# Mutating a minibinder against a response regulatory domain

A phenylalanine on one of the target's helices sits between two leucines of the starting design, a helical minibinder of 72 residues. The target is a response regulatory domain-containing protein.

Target sequence: MNTPVAEQPFEVLLAEDHPGDVRLTREALKGSAVRINLSVAANGEETLAFLRRQGNYTGATRPSMVLLDLNMPKKNGWEVLLETKKDPELDCIPVVILTTSGAQEDIVRSYKLHANAYITKPNRMDRWAFIVKAMEEFLLHVARLPHTAARRKKTEAAERQLSRRTSRPSAPELSVGSISV

Starting design: PSAREALERLIRAAERLAAASGSPKAEAHLALLRLYRQARHIGERRLRRIVRAKEREHRRLVREHEEALRRQ

Predicted starting complex, target first:
Amino acid sequence: MNTPVAEQPFEVLLAEDHPGDVRLTREALKGSAVRINLSVAANGEETLAFLRRQGNYTGATRPSMVLLDLNMPKKNGWEVLLETKKDPELDCIPVVILTTSGAQEDIVRSYKLHANAYITKPNRMDRWAFIVKAMEEFLLHVARLPHTAARRKKTEAAERQLSRRTSRPSAPELSVGSISV
Amino acid sequence: PSAREALERLIRAAERLAAASGSPKAEAHLALLRLYRQARHIGERRLRRIVRAKEREHRRLVREHEEALRRQ
């Protein structure tokens, strides 16, 4: 495992339409002990274009994590979550819901749609620190486990075996979310 | 029990704590545990170390919540 913090930033996509919330999130992440390169998409269509590398985003770097607000124009966060998790090219990207709603129904719904985590937006910087620390820890522990020592597209667990094949026995390839986390 | 079994038990406890306390600290703790659940590439030994550390953090959060209740 070999990604020293100082050498490579973690790519994070924030899908958030509210400029104040973007600013707060960016400020909170500046306090992180790990280097994060934060990209921002202001609505659901731009979020999906970013993830799909379409339009103005053909050069975008694939994020290690998406922070997704549920309330956005031009495809809301629910639509973005659904489309991301049913697309085999995207479904392995961790999606953390970050939204003002604390309603239990929204939490349950998001997990039924395969969100990886759900966090109610803090409105204060001292509360953001807890979230940033959790994100740091996850990124360090998980983004450094490439797909095995071996990366996915590089890499790997399943993939190596598979390079000799895909774990194939599988059906269509569709899918592939051959990596499920 | 395996590290994954220990993680599942801790998630259930963290769900109860987050629901009872409503605290951002407990919510972040739970979110991180759920992210680890989805990370299937973590080996047993490493995951066990992570889970043991998170169990200690969980006990601290429980104590903090109980203390906050006594001050009400």

That phenylalanine is target Phe138, and binder helix 2 supplies most of the contacts around it. All structures and outcomes here are computed predictions, untested by experiment. Each candidate is made from and compared with the template, the best design so far.

## 1. Tyr36Pro and Ile42Arg

The Tyr36Pro/Ile42Arg variant should bind far less tightly than the template, and it has no reliable pose. Binder Tyr36, in helix 2, hydrogen-bonds to target Glu137 and His141, while loop residue Ile42 grazes target Val142 and Leu145. Proline forfeits those bonds and may distort the helix, but the mutations cannot be judged separately.

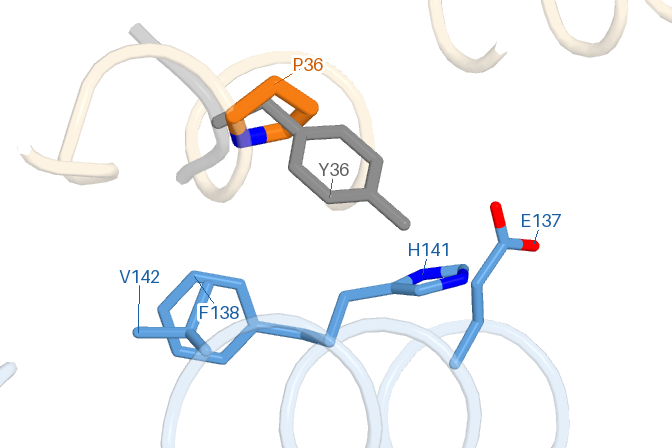
Tyr36Pro, overlaid on the template's pose near target Glu137, Phe138, His141 and Val142, with the old side chain gray, the new one orange and target residues blue. Only one of the repeated predictions is pictured each time, with dashes for its possible hydrogen bonds; the text counts only contacts that most of the models share.

## 2. Lys25Val and Lys54Leu

The Lys25Val and Lys54Leu substitutions sharply reduce predicted affinity, leaving the placement uncertain. In the template, Lys25 of helix 2 rests on target Phe130, and Lys54 of helix 3 forms a salt bridge with target Glu137. Valine is shorter and less comfortable in helices, and leucine is uncharged. Either change could contribute.

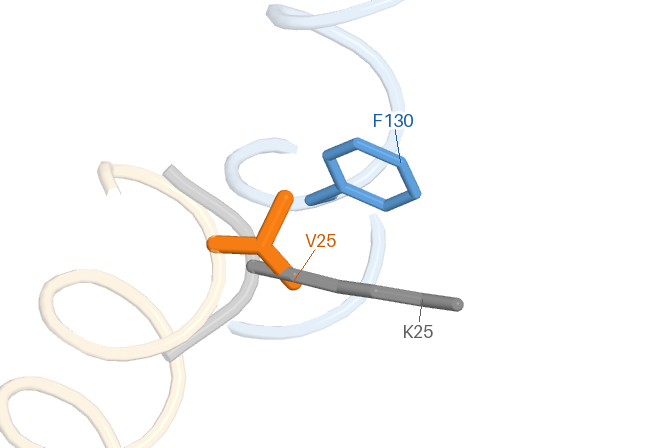
Lys25Val, overlaid on the template's pose beside target Phe130.

## 3. Arg34Gln

The predicted binding outcome for Arg34Gln is a wash. The pose moves, but glutamine in helix 2 keeps arginine's hydrogen bond and packing with target Tyr111 and also touches target Ala117. A neutral polar side chain apparently suffices.

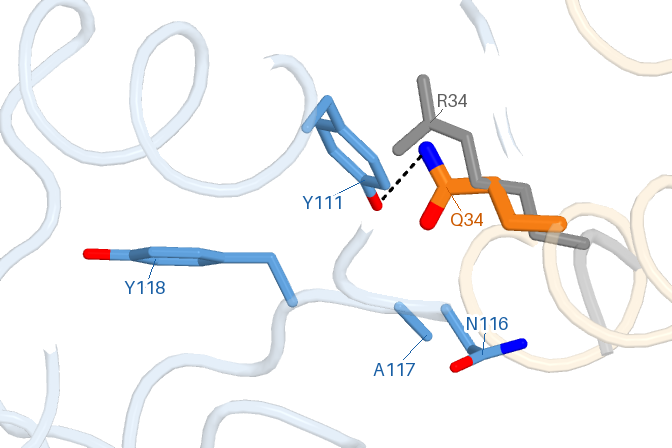
Arg34Gln with target Tyr111, Asn116, Ala117 and Tyr118.

## 4. Lys54Gln

The Lys54Gln variant should bind about as well as the template. The salt bridge to target Glu137 fades to a glancing contact, and binder Leu35 trades target Asn116 for target Met65 as the pose adjusts. The bridge looks dispensable, so its loss alone is unlikely to explain candidate 2.

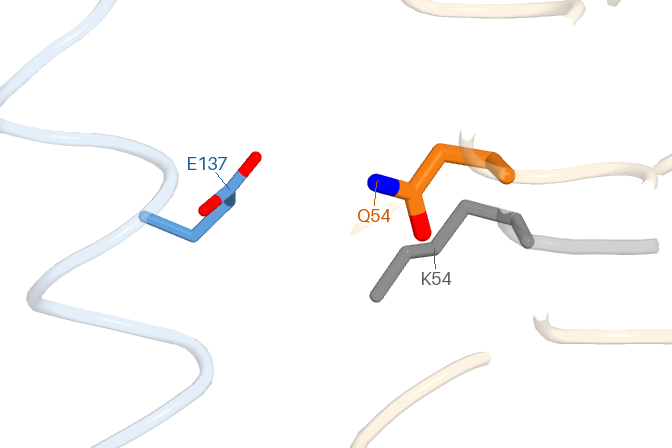
Lys54Gln beside target Glu137.

## 5. His41Asn

The His41Asn substitution greatly enhances predicted affinity. Histidine, in the loop after binder helix 2, only brushes target Leu145. In a shifted pose, asparagine lies against target His147 and hydrogen-bonds to it. The compact amide may fit this edge better, though the repositioning could matter as much. His41Asn enters the template.

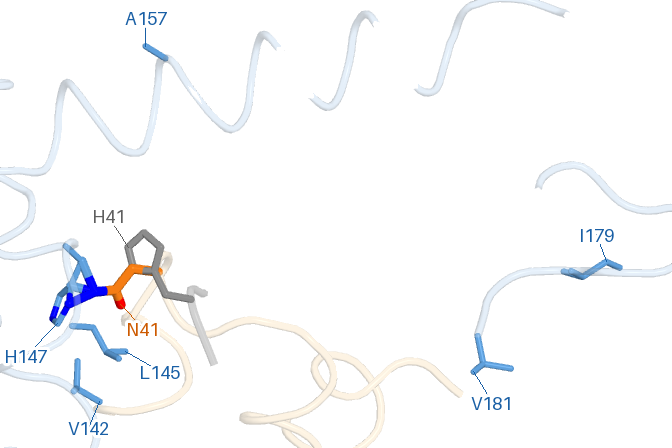
His41Asn with target Val142, Leu145 and His147 among the surrounding residues.

## 6. Leu35Phe and Gln38Thr

For Leu35Phe with Gln38Thr, the computed binding outcome is a heavy loss, with no dependable pose. In the template's helix 2, Leu35 nestles against target Val96, Ala117 and Phe138, and Gln38 meets target Asn116. A rigid ring may crowd the hydrophobic patch, or threonine may fall short of its partner.

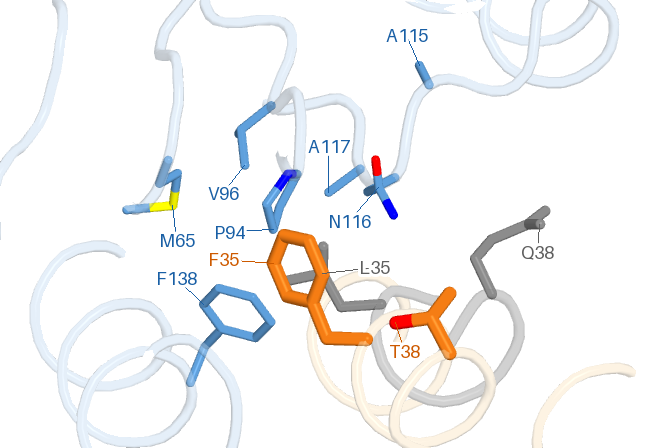
Leu35Phe and Gln38Thr near target Val96, Asn116, Ala117 and Phe138.

## 7. Leu35Tyr and Lys54Tyr

The Leu35Tyr/Lys54Tyr variant should bind much more weakly than the template, and it cannot be placed with confidence. Rings replace both the leucine against target Phe138 and the lysine paired with target Glu137. Since that salt bridge seems optional, suspicion falls on bulk at binder position 35, although tyrosine at 54 may bring its own problems.

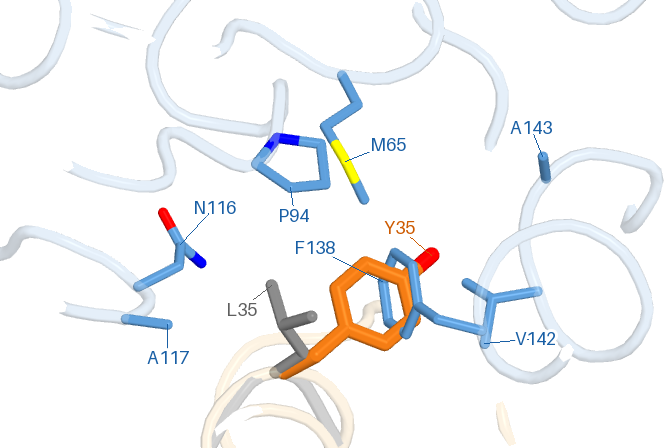
Leu35Tyr, overlaid on the template's pose near target Met65, Ala117 and Phe138.

## 8. Ala31Phe and Arg34Gln

Together, Ala31Phe and Arg34Gln raise predicted affinity substantially. Alanine in helix 2 touches only target Ile119, whereas phenylalanine reaches target Val96, Ala117, Ile119, Ile131, Ala134 and Met135, between strands and helix. Binder Gln34 leaves target Tyr111 to rest on Ala117 and hydrogen-bond to the Tyr118 backbone.

The binder also resettles. Its Leu35 exchanges target Val96 for Met65, its Gln38 bonds to the target Val95 backbone, and its Ala39 meets target Phe138, while its Tyr36 stops packing against target His141. Arg34Gln alone was neutral earlier, so filling the hydrophobic pocket probably drives the gain. Both mutations are carried forward.

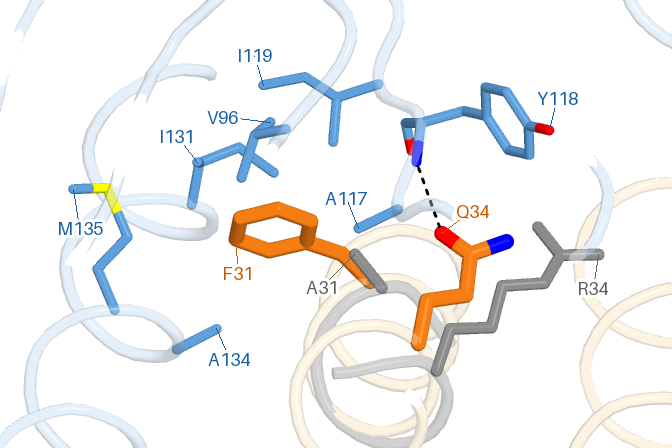
Ala31Phe and Arg34Gln with target Val96, Ala117, Tyr118, Ile119, Ile131, Ala134 and Met135.

## 9. Lys25Glu

The modelled binding outcome for Lys25Glu is a loss. Glutamate still lies on target Phe130, but the pose slips, separating binder Leu35 from target Ala117 and breaking the bond from binder Gln38 to the target Val95 backbone. The aromatic ring may prefer lysine's long, positive side chain, which would also fit candidate 2.

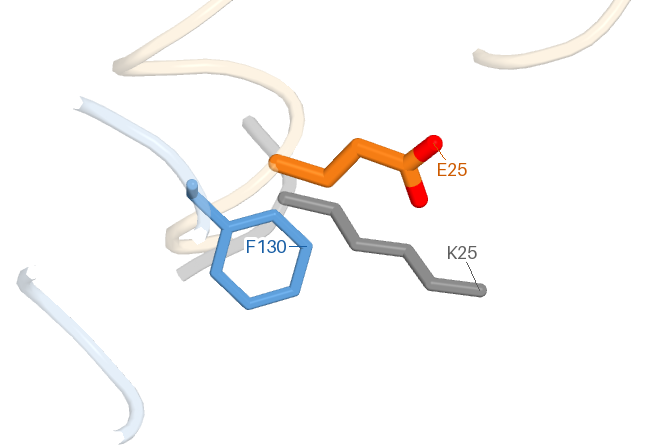
Lys25Glu beside target Phe130.

## 10. Leu32Phe

The Leu32Phe variant should bind far less tightly than the template, and no trustworthy pose emerges. Leucine, midway along binder helix 2, fits against target Ala134, Glu137 and Phe138. This close meeting of helices probably lacks room for a ring.

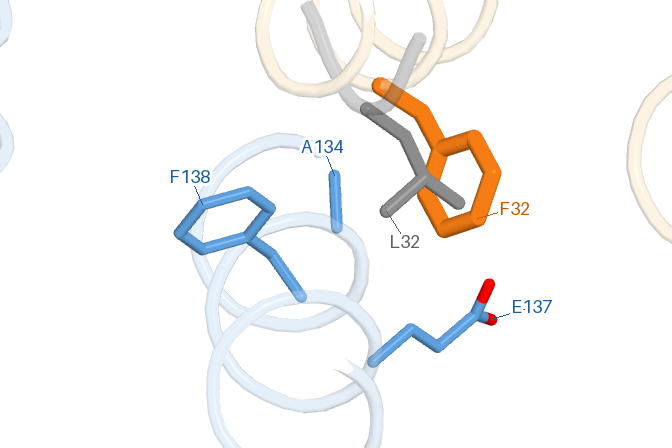
Leu32Phe against target Ala134, Glu137 and Phe138.

## 11. Leu32Phe and Arg40Ser

Combining Leu32Phe with Arg40Ser severely reduces predicted affinity and leaves the pose unresolved. In the template, loop residue Arg40 pairs with target Asp91 but also approaches the like-charged target Arg152. Serine can do neither. Leu32Phe is already damaging alone, so serine's effect is hidden.

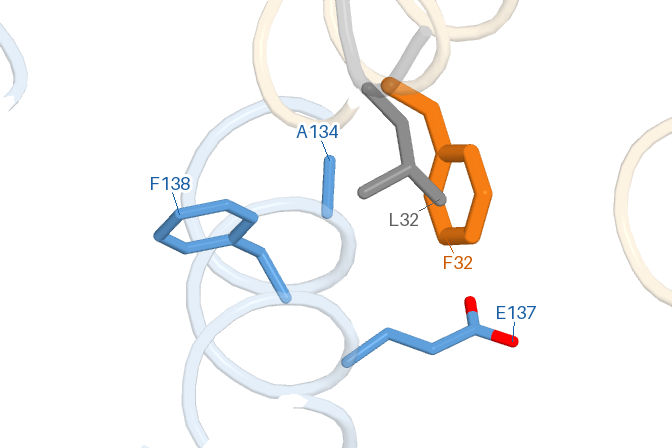
Leu32Phe, from the double mutant, near target Ala134, Glu137 and Phe138.

## 12. Pro24Ser and Ala28Lys

The expected binding outcome for Pro24Ser with Ala28Lys is a large loss, without a credible pose. At the start of the template's helix 2, Pro24 touches target Arg127 and Phe130, and Ala28 also sits against that ring. Lysine may be too long for the gap, and serine offers less nonpolar surface than proline. Their shares are unknown.

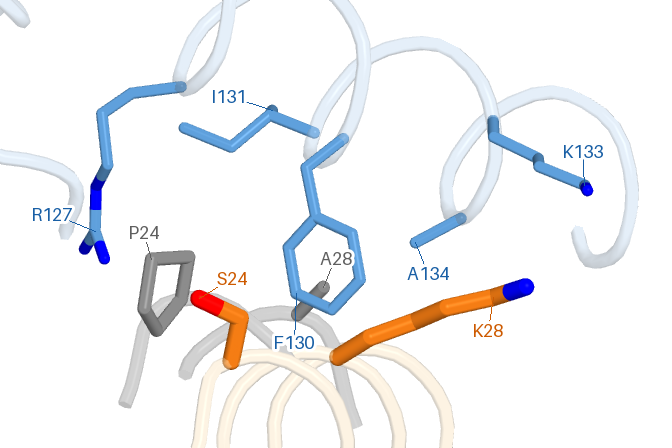
Pro24Ser and Ala28Lys near target Arg127, Phe130, Ile131, Lys133 and Ala134.

## 13. Tyr36Met

The Tyr36Met variant should bind much less tightly than the template. Tyrosine hydrogen-bonds to target Glu137 and His141 while covering Phe138 and Val142, but methionine only skims Phe138. As the pose shifts, binder Gln34 returns to target Tyr111, binder Gln34 and Gln38 lose their bonds to the target backbone, and binder Ala39 leaves Phe138. Tyrosine's ring and hydroxyl appear to anchor the helix, consistent with candidate 1.

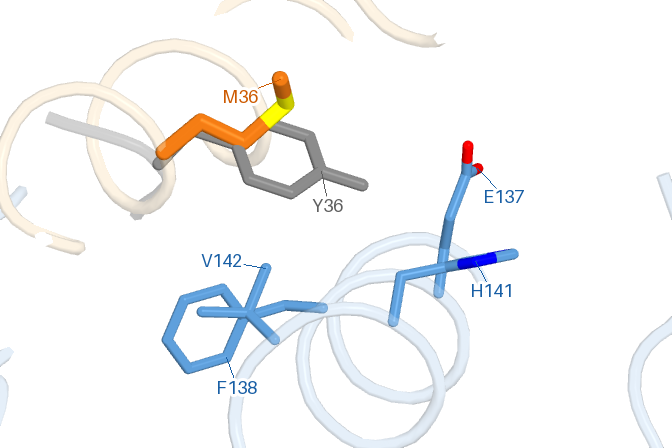
Tyr36Met with target Glu137, Phe138, His141 and Val142.

## 14. Asn41Thr

The Asn41Thr substitution is roughly neutral for predicted affinity. In the current template, binder Asn41 rests on target Leu145 and no longer bonds to His147. Threonine makes lighter contact with Leu145, while binder Tyr36 and Ile50 gain packing against target His141. Either small polar residue seems acceptable, and the template keeps asparagine.

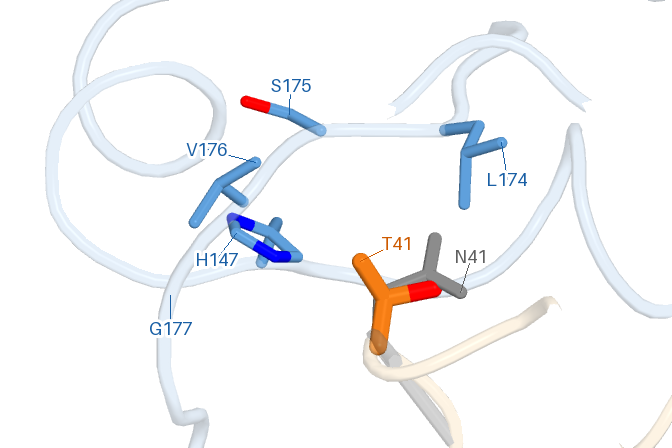
Asn41Thr, with the template overlaid on the new pose, near target His147 and Leu174 through Gly177.

## 15. Leu32Asn and Gln34Tyr

The predicted binding outcome for Leu32Asn with Gln34Tyr is a steep loss, and the placement is unreliable. Asparagine puts a polar group where leucine meets target Ala134 and Phe138, and tyrosine replaces the amide bonded to the target Tyr118 backbone. Either could be responsible, though a need for both moderate size and hydrophobicity would fit every change at binder position 32.

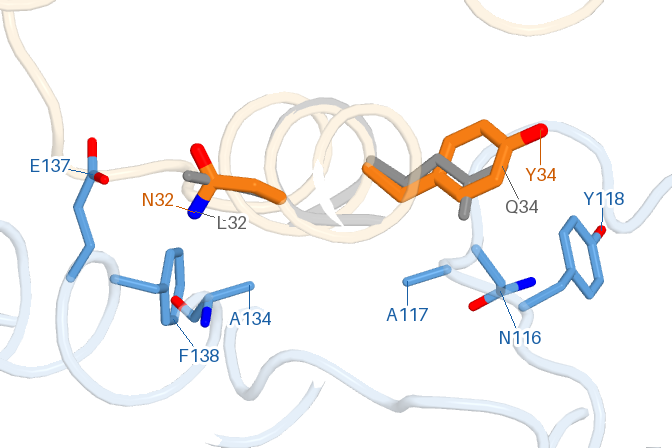
Leu32Asn and Gln34Tyr, overlaid on the template's pose near target Ala117, Tyr118, Ala134 and Phe138.

## 16. Arg37Asn and Gln38Asp

The Arg37Asn/Gln38Asp variant should bind less tightly than the template. Near the end of binder helix 2, Arg37 bonds to the target His114 backbone and touches Ala115, whereas asparagine finds no lasting partner. Aspartate turns Gln38's hydrogen bond with target Lys85 into a salt bridge and still touches Asn116, but loses Pro94 and the Val95 backbone. The shorter side chains seem to give up more than the charge pair repays.

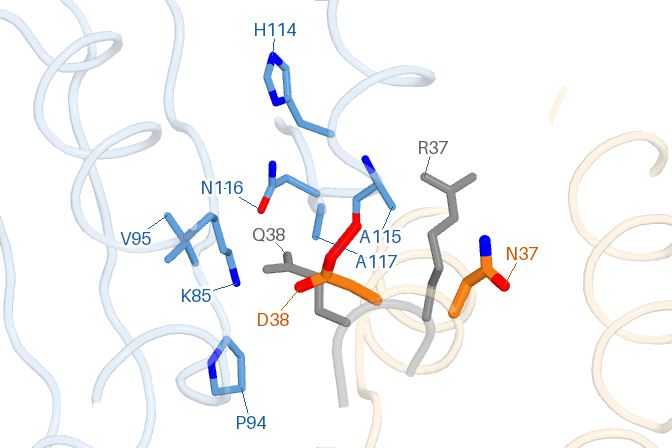
Arg37Asn and Gln38Asp with target Lys85, Pro94, Val95, His114, Ala115 and Asn116.

## What this target wants from a binder

The best design is candidate 8, carrying Ala31Phe, Arg34Gln and His41Asn. Its modelled interface is confident, and its predicted binding far exceeds that of the starting design.

Final design: PSAREALERLIRAAERLAAASGSPKAEAHLFLLQLYRQARNIGERRLRRIVRAKEREHRRLVREHEEALRRQ

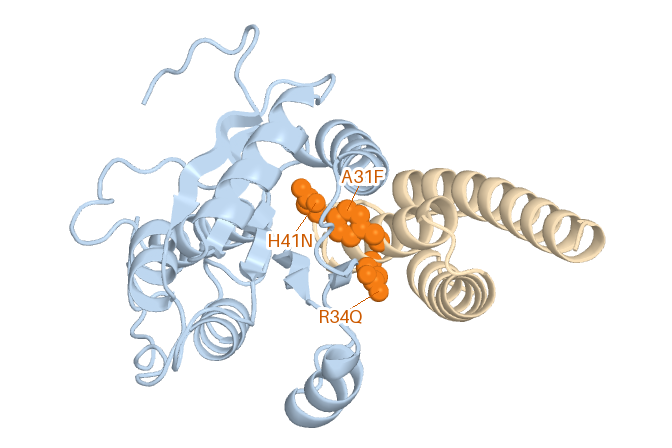
The final complex, with the target pale blue, the binder pale orange and the mutated side chains as orange spheres.

The predictions favor a hydrophobic face on binder helix 2, with Phe31 filling the pocket around target Val96, Ile119 and Met135, and leucines at 32 and 35 flanking target Phe138. Binder Tyr36 adds packing and hydrogen bonds to target Glu137 and His141.

At the rim, they favor long polar side chains that reach the target backbone, namely binder Gln34, Arg37 and Gln38, along with a small polar residue at 41. Binder Pro24, Lys25 and Ala28 cover target Phe130, while the Lys54 salt bridge appears optional.

They disfavor phenylalanine at binder position 32, methionine at 36 and glutamate at 25. Rings at 35, lysine at 28 and shorter residues at 37 and 38 also look risky, although those were tried only in pairs.